Reading a minibinder's interface with a bacterial acyltransferase

A phenylalanine projects from a largely hydrophobic helix at this site on the target, a phospholipid/glycerol acyltransferase domain-containing protein from Pseudomonadota. Facing it is a minibinder of 71 residues in three helices. Every structure and binding verdict here is a prediction drawn from a modelled interface, not a measurement.

Target sequence: MIRDLTAKLASIAIMMFARALTAARAIWHETGLPPKQSIYFANHSSHGDFVLVWAVLPPWLREHARPVAGAEYWLKSKLSAFIGRDVFDAVLIERDATARTQDPVEQMTAILNDGSSLILFPEGTRNQTEARLLPFKSGLYHLACKRPDVALVPVWINNLNRVMPKGEFVPIPLICTVSFGEPMRLKAQETKDEFIARAEAALLSLAPSSTEDNA

Starting binder: SEEERNLAEAVIRLARLLFRLAGEAIKALAEGNMSMLEAIARFAATLWKVDTLEELNRAIREMEEELARQQ

Computed backbone of the complex, before any changes:
Amino acid sequence: MIRDLTAKLASIAIMMFARALTAARAIWHETGLPPKQSIYFANHSSHGDFVLVWAVLPPWLREHARPVAGAEYWLKSKLSAFIGRDVFDAVLIERDATARTQDPVEQMTAILNDGSSLILFPEGTRNQTEARLLPFKSGLYHLACKRPDVALVPVWINNLNRVMPKGEFVPIPLICTVSFGEPMRLKAQETKDEFIARAEAALLSLAPSSTEDNA
Amino acid sequence: SEEERNLAEAVIRLARLLFRLAGEAIKALAEGNMSMLEAIARFAATLWKVDTLEELNRAIREMEEELARQQ
Repeated sequence: MIRDLTAKLASIAIMMFARALTAARAIWHETGLPPKQSIYFANHSSHGDFVLVWAVLPPWLREHARPVAGAEYWLKSKLSAFIGRDVFDAVLIERDATARTQDPVEQMTAILNDGSSLILFPEGTRNQTEARLLPFKSGLYHLACKRPDVALVPVWINNLNRVMPKGEFVPIPLICTVSFGEPMRLKAQETKDEFIARAEAALLSLAPSSTEDNA
Repeated sequence: SEEERNLAEAVIRLARLLFRLAGEAIKALAEGNMSMLEAIARFAATLWKVDTLEELNRAIREMEEELARQQ
């Protein structure tokens, strides 16, 4: 009881703080809200990107959405384990193949089979380059093969630093939008490379153009 | 257990501070108070580096002190 109440209070506090600090606003595709069960795949440039996606979802979608995160980071202490497991309900993946006891795709498939949604970052790492998007790892394709009936929803996280003073080196997203694109599914006879290219294009289509950034 | 109580107390203290900081961030955005926004953002960045309850409690105390200085 105390543990459950503490986790609920923490989740509400984190959600409200993240939305307030970033002024985060969801932009939905014209077809409306995503399906109840979805695999959300997003670009990844900052710590806590999954918190933004998680925080802007309506409560009935958020309660079933589980972020995919590295076990080694979240299980290093009792504090981090509580936040990752009890507050975020994260799917904790062992990324070190030599320490791994479960195949990550099978682990994520089991979560989908249980009726949950996933929030994942197919780039596999935070993009700290000048490229708009890093090449996707193959995990998204393999999940789509395992559950072709589950919608894949591209999500672009855009950090708008409109109030950040020029010359400051504090890397803080002060104004963010989270754009949800058209749900997609693996097509019949689609190869891995074809699917990945289509998914990458779908995600990039949500990014603001450089012309819009200058306006 | 004592460890579980200490964890719960620290998380509740953090939650209270986060609720307050949400209000302060909205106010600071409306007022153009860049000093407050930067302090709050540094606190958020610090939280990602926290590994222990002692580090968490220190980060909370430091942010509470910053709020007092800005009042």

Each design makes an edit to the incumbent, the best binder so far, and is compared with it.

1. Problem: What does L18→I, in the binder's first helix, do? Solution: The modelled interaction gets weaker, and the start remains the incumbent. Leucine rests against target A13, I14 and F17, whereas the isoleucine design cannot be placed reliably. The side chains are equal in size, so branching close to the backbone probably spoils the fit.

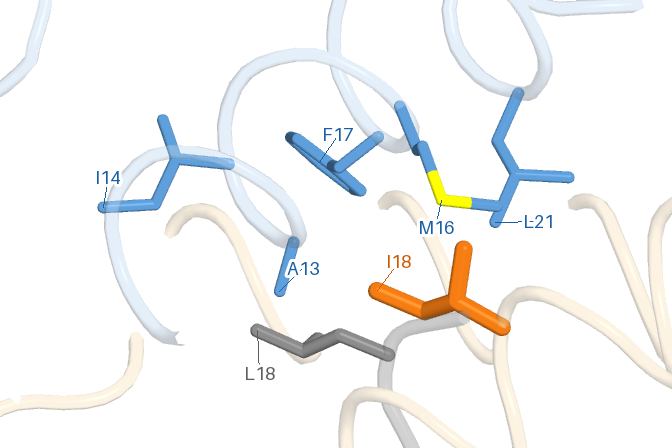
L18→I beside target A13, I14 and F17, with the old side chain gray, the new one orange and target residues blue. Only one of the repeated predictions is pictured each time, with dashes for its possible hydrogen bonds; the text follows the consensus of the predictions, so the two can differ.

2. Problem: How does A41→K, in the second helix, fare? Solution: The modelled interaction becomes much stronger, making this the incumbent. Alanine has no steady partner. Lysine grazes target L21, and binder I40 now packs against that leucine. A longer side chain may help close this edge of the interface, though such modest contacts do not explain the size of the gain.

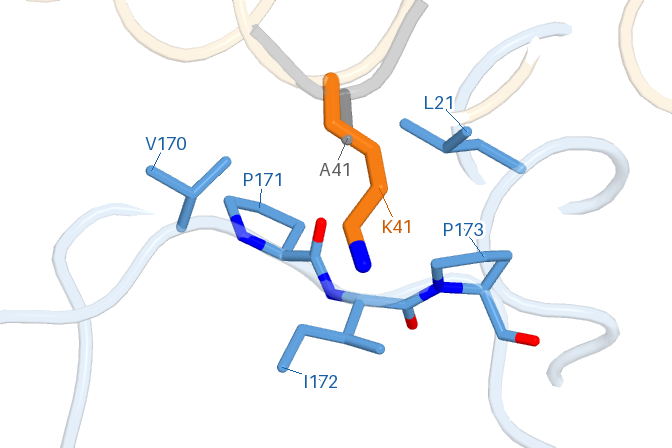
A41→K near target L21 and V170 through P173.

3. Problem: What follows from A22→I, in the first helix? Solution: A far weaker modelled interaction, so alanine stays. Isoleucine presses on target M16, F17 and A20, which alanine only brushes, but binder I26, I40 and W48 lose their packing on target A20, L21 and Y73, respectively. The extra bulk seems to wedge the surfaces apart.

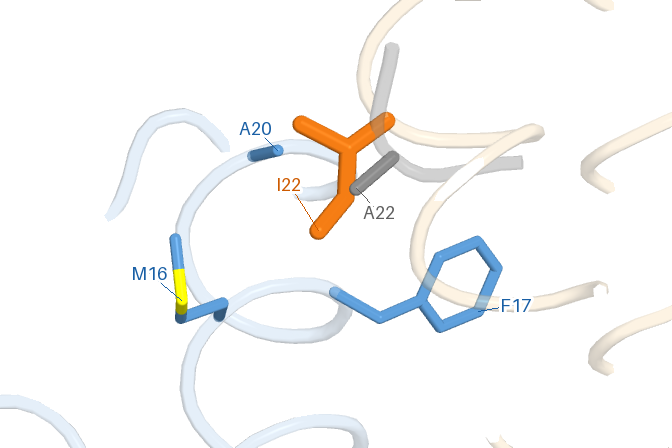
A22→I with target M16, F17 and A20.

4. Problem: Near the binder's amino terminus, what is the effect of E4→I? Solution: The modelled interaction weakens sharply, and the edit is dropped. Glutamate has no lasting target contact, yet with isoleucine the binder finds no dependable position. The contacts leave this unexplained.

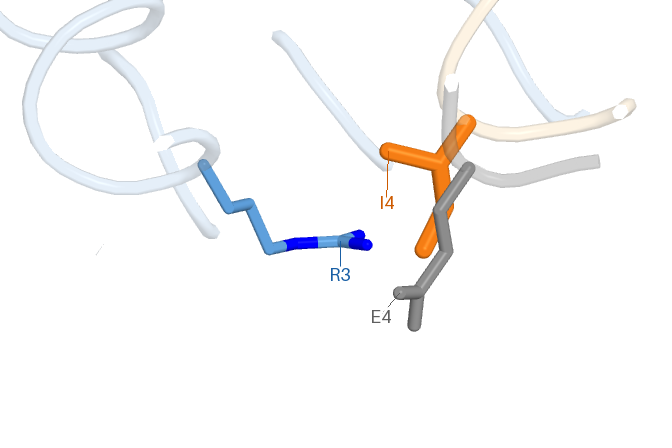
E4→I and target R3.

5. Problem: One helical turn along, how does A8→L compare? Solution: It strengthens the modelled interaction and joins K41 in the incumbent. Alanine scarcely reaches target I2 and T6, while leucine settles against both, plus R3 and F82. Binder E4 gains a salt bridge to target R3, and binder I12 shifts from target L9 to T6. Leucine probably fills space that alanine leaves empty.

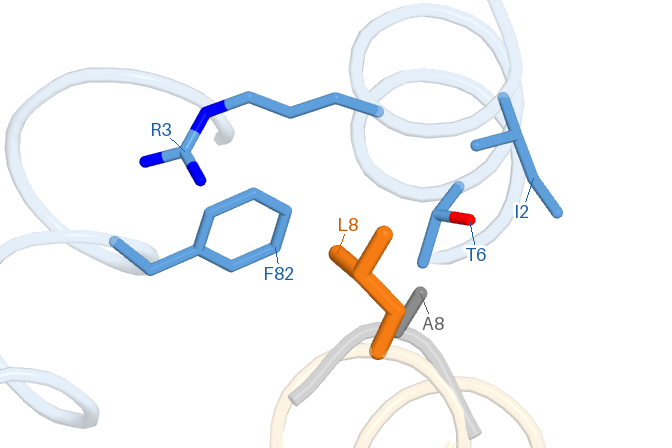
A8→L among target I2, R3, T6 and F82.

6. Problem: What happens with D51→Y, in the loop after the binder's second helix? Solution: The modelled interaction is about unchanged, and the incumbent stands. Tyrosine trades the salt bridge with target K76 for a hydrogen bond, while binder K41 picks up target L174. Packing on target K76 and the backbone hydrogen bond to S77 both survive, which may be why the charge is dispensable.

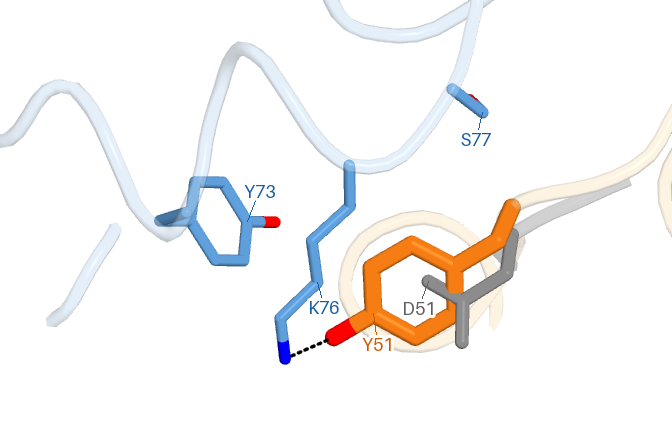
D51→Y beside target Y73, K76 and S77.

7. Problem: E38→R reverses a charge in the second helix; what results? Solution: The modelled interaction holds roughly level, so glutamate remains. It lies against target P171, whereas arginine finds no regular partner. That contact apparently contributes little.

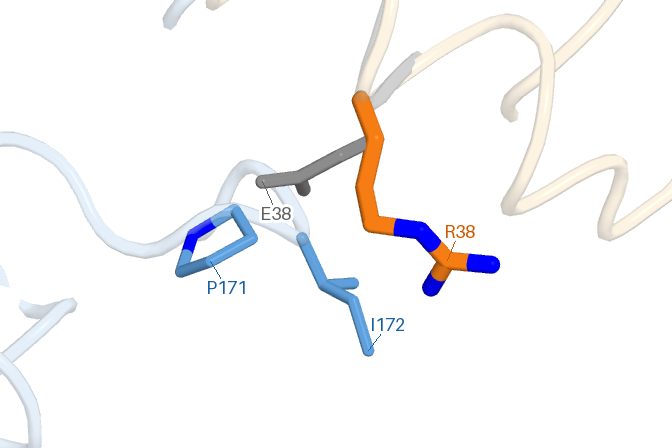
E38→R near target P171 and I172.

8. Problem: What does adding a hydroxyl through F19→Y, in the first helix, do? Solution: It makes the modelled interaction much weaker and is not kept. Phenylalanine covers target L9, I12, A13 and M16, but tyrosine retains only M16. Binder E4 loses its salt bridge, and binder L7 and L8 lose their packing on target L79 and R3, respectively. This nonpolar patch likely offers the hydroxyl no hydrogen bond to repay its burial.

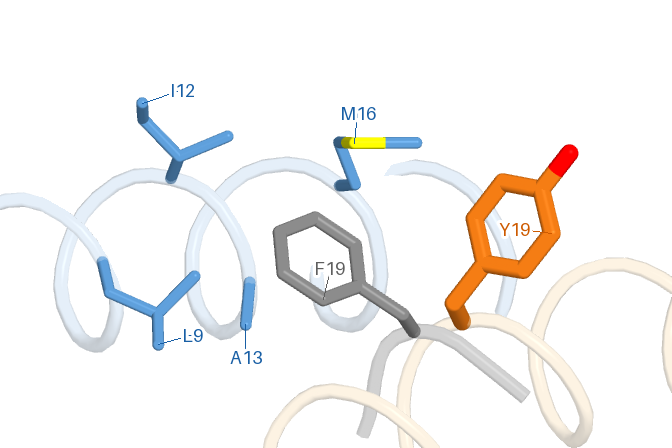
F19→Y facing target L9, I12, A13 and M16.

9. Problem: Next door, how does L18→A turn out? Solution: The modelled interaction is far weaker, and leucine keeps its place. With alanine replacing the side chain that meets target A13, I14 and F17, no convincing complex emerges. A methyl group is presumably too short to fill that space.

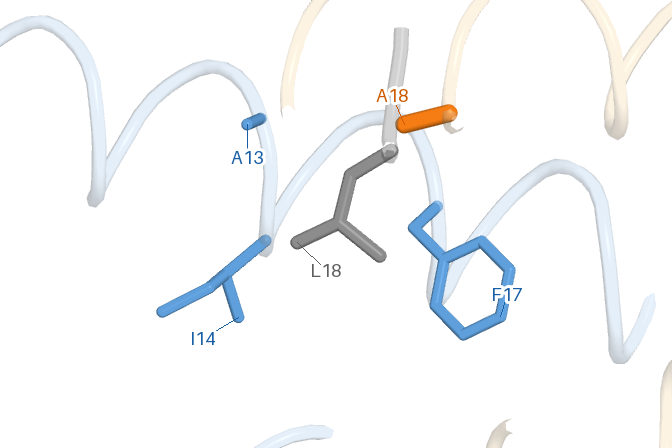
L18→A with target A13, I14 and F17.

10. Problem: What comes of E4→D, early in the first helix? Solution: Little changes in the modelled interaction, and the incumbent keeps glutamate. Aspartate gives up the salt bridge to target R3 and just skims target K78. Set beside the isoleucine result, this suggests that a polar or acidic residue matters more here than that particular bridge.

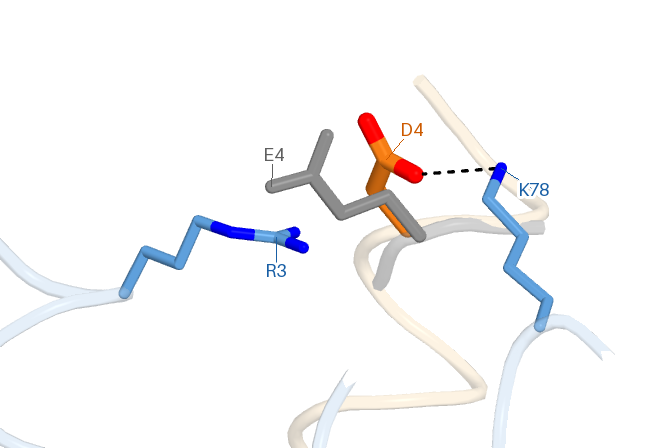
E4→D with target R3 and K78.

11. Problem: How does the binder respond to F19→I, in the same helix? Solution: Its modelled interaction stays about as strong, and phenylalanine is retained. Isoleucine holds target A13 and M16 but releases L9 and I12. Meanwhile binder I12 takes up target L9, and binder A22 closes on target M16. Neighbours seem able to compensate for a smaller side chain that is still nonpolar.

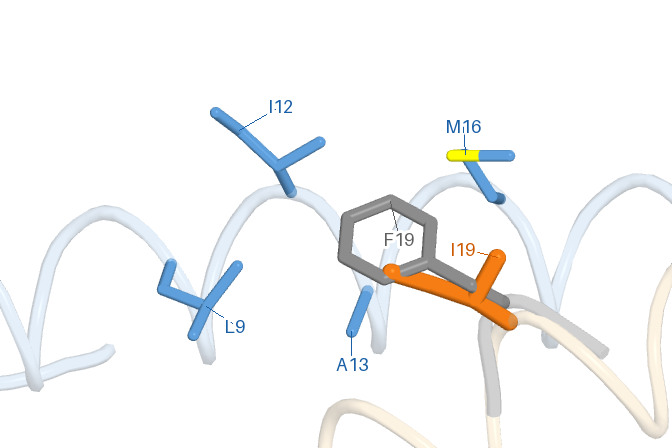
F19→I opposite target L9, I12, A13 and M16.

12. Problem: Toward the end of the first helix, what does L29→R bring? Solution: The modelled interaction gets stronger, and the incumbent now carries R29 alongside L8 and K41. Leucine leans on target P173. Arginine instead lies against target A23 and hydrogen-bonds to the backbone of target A20, L21 and L174. Its reach and donor-rich tip plausibly suit the carbonyls left available where a helix ends beside a loop.

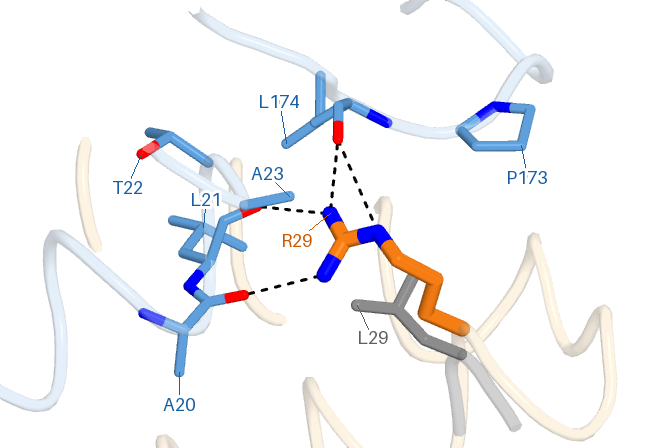
L29→R among target A20, L21, A23, P173 and L174.

13. Problem: Where does K41→Y, in the second helix, stand? Solution: About even with the incumbent in modelled interaction, so lysine stays. Lysine by now contacts target L174. Tyrosine instead packs against target L21 and hydrogen-bonds to its backbone, and binder A25 also meets that leucine. Either long side chain serves, suggesting that reach counts for more than charge.

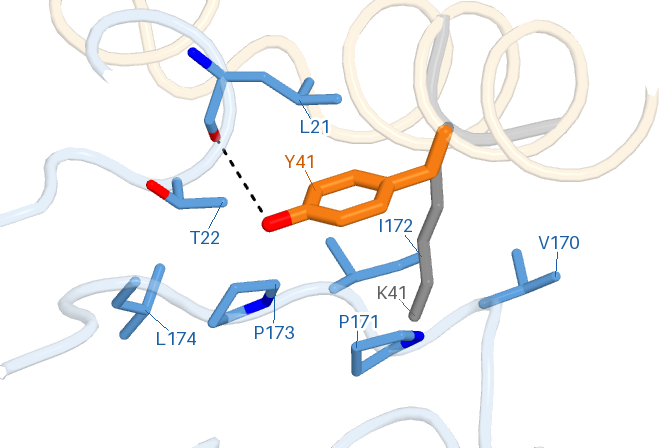
K41→Y near target L21, T22 and V170 through L174.

14. Problem: A turn farther along, what is the result of A44→I? Solution: The modelled interaction gets much weaker, and the edit is discarded. Isoleucine keeps alanine's contact with target F17 and adds target L21. Farther off, binder L7 moves from target L79 to T6, binder V11 gains target L9 and A10, and binder E4 and L8 lose their hold on target R3. Bulk in this tight spot probably shifts the whole binder.

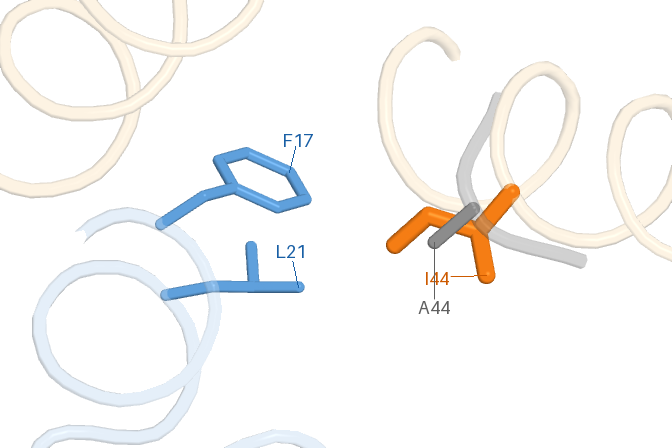
A44→I beside target F17 and L21.

15. Problem: Back in the first helix, how does L18→H do? Solution: It greatly weakens the modelled interaction, leaving the incumbent in place. Leucine's fit against target A13, I14 and F17 gives way to an uncertain binding arrangement. Histidine is flat and polar, and together with isoleucine and alanine it suggests that the position needs both leucine's shape and its hydrophobicity.

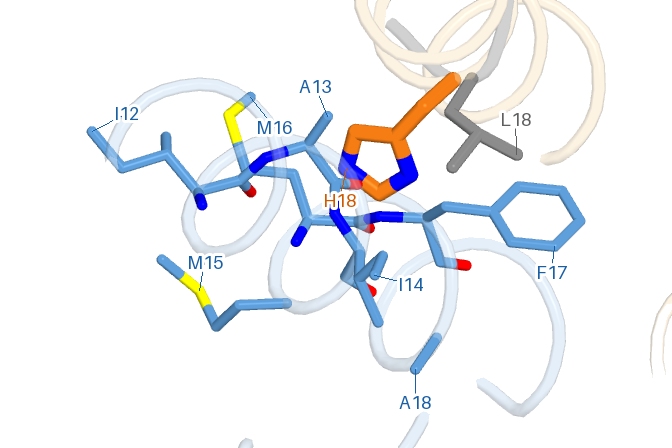
L18→H laid onto the earlier design's pose, with target residues including A13, I14 and F17.

16. Problem: What does L8→Y, also in the first helix, change? Solution: The modelled interaction hardly moves, and leucine is kept. Tyrosine covers the same target residues, I2, R3, T6 and F82, and adds a hydrogen bond to R3. However, binder E4 loses its salt bridge and binder I12 leaves target T6, so gains and losses may cancel.

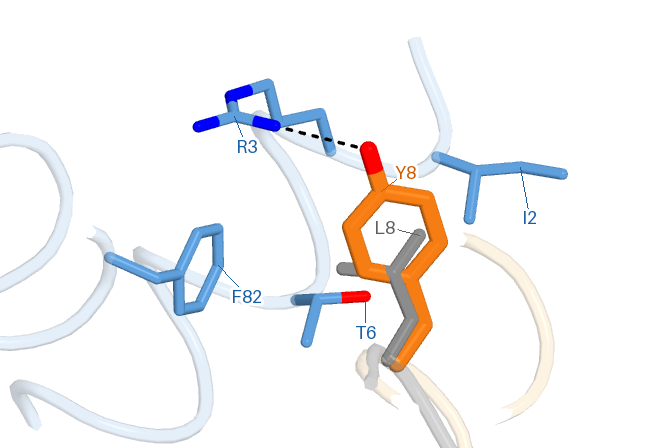
L8→Y among target I2, R3, T6 and F82.

17. Problem: How does L37→Y, in the second helix, compare? Solution: The modelled interaction is much the same, so the edit is not carried forward. Leucine only grazes target L21, while tyrosine packs against target L21 and P173 and hydrogen-bonds to the backbone of L21 and L174. Yet binder R29 loses target A20 and A23, and binder I40 loses target L21. Tyrosine appears to compete for a region that is already served.

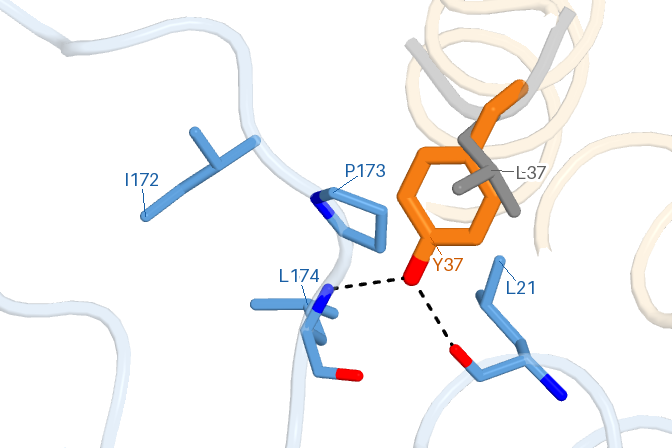
L37→Y near target L21, I172, P173 and L174.

The best design overall is design 12, which combines A8→L, L29→R and A41→K. Its interface is confidently predicted, and its modelled interaction is far stronger than the start's.

Final binder: SEEERNLLEAVIRLARLLFRLAGEAIKARAEGNMSMLEAIKRFAATLWKVDTLEELNRAIREMEEELARQQ

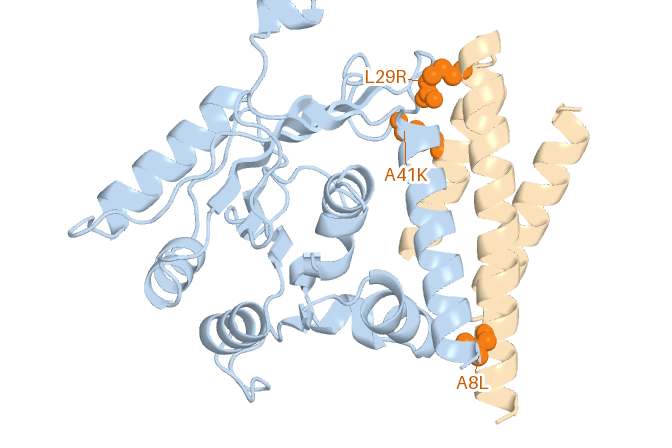
The whole final complex, with the target pale blue, the binder pale orange and side chains that differ from the start as orange spheres.

The predictions favor a closely fitted hydrophobic face along the target helix bearing F17. On the binder, that means leucine at 18, a nonpolar phenylalanine or isoleucine at 19, a large residue such as leucine or tyrosine at 8, and small alanines at 22 and 44. Where that target helix ends beside the L174 loop, they favor arginine at binder position 29 to engage the backbone, and a long side chain at 41. Binder W48, against target H47, G48, V51, Y73 and W74, and binder L7, L53 and L56, around target L79, also carry the modelled interface, though no edit tests them.

The predictions disfavor isoleucine's bulk at binder positions 22 and 44, polar groups at 18 and 19, a shortened or differently branched side chain at 18, and isoleucine in place of the acid at 4. Extra hydrogen bonds from tyrosine at 8, 37, 41 or 51 bring no clear predicted gain, so each new contact is best weighed against those it displaces.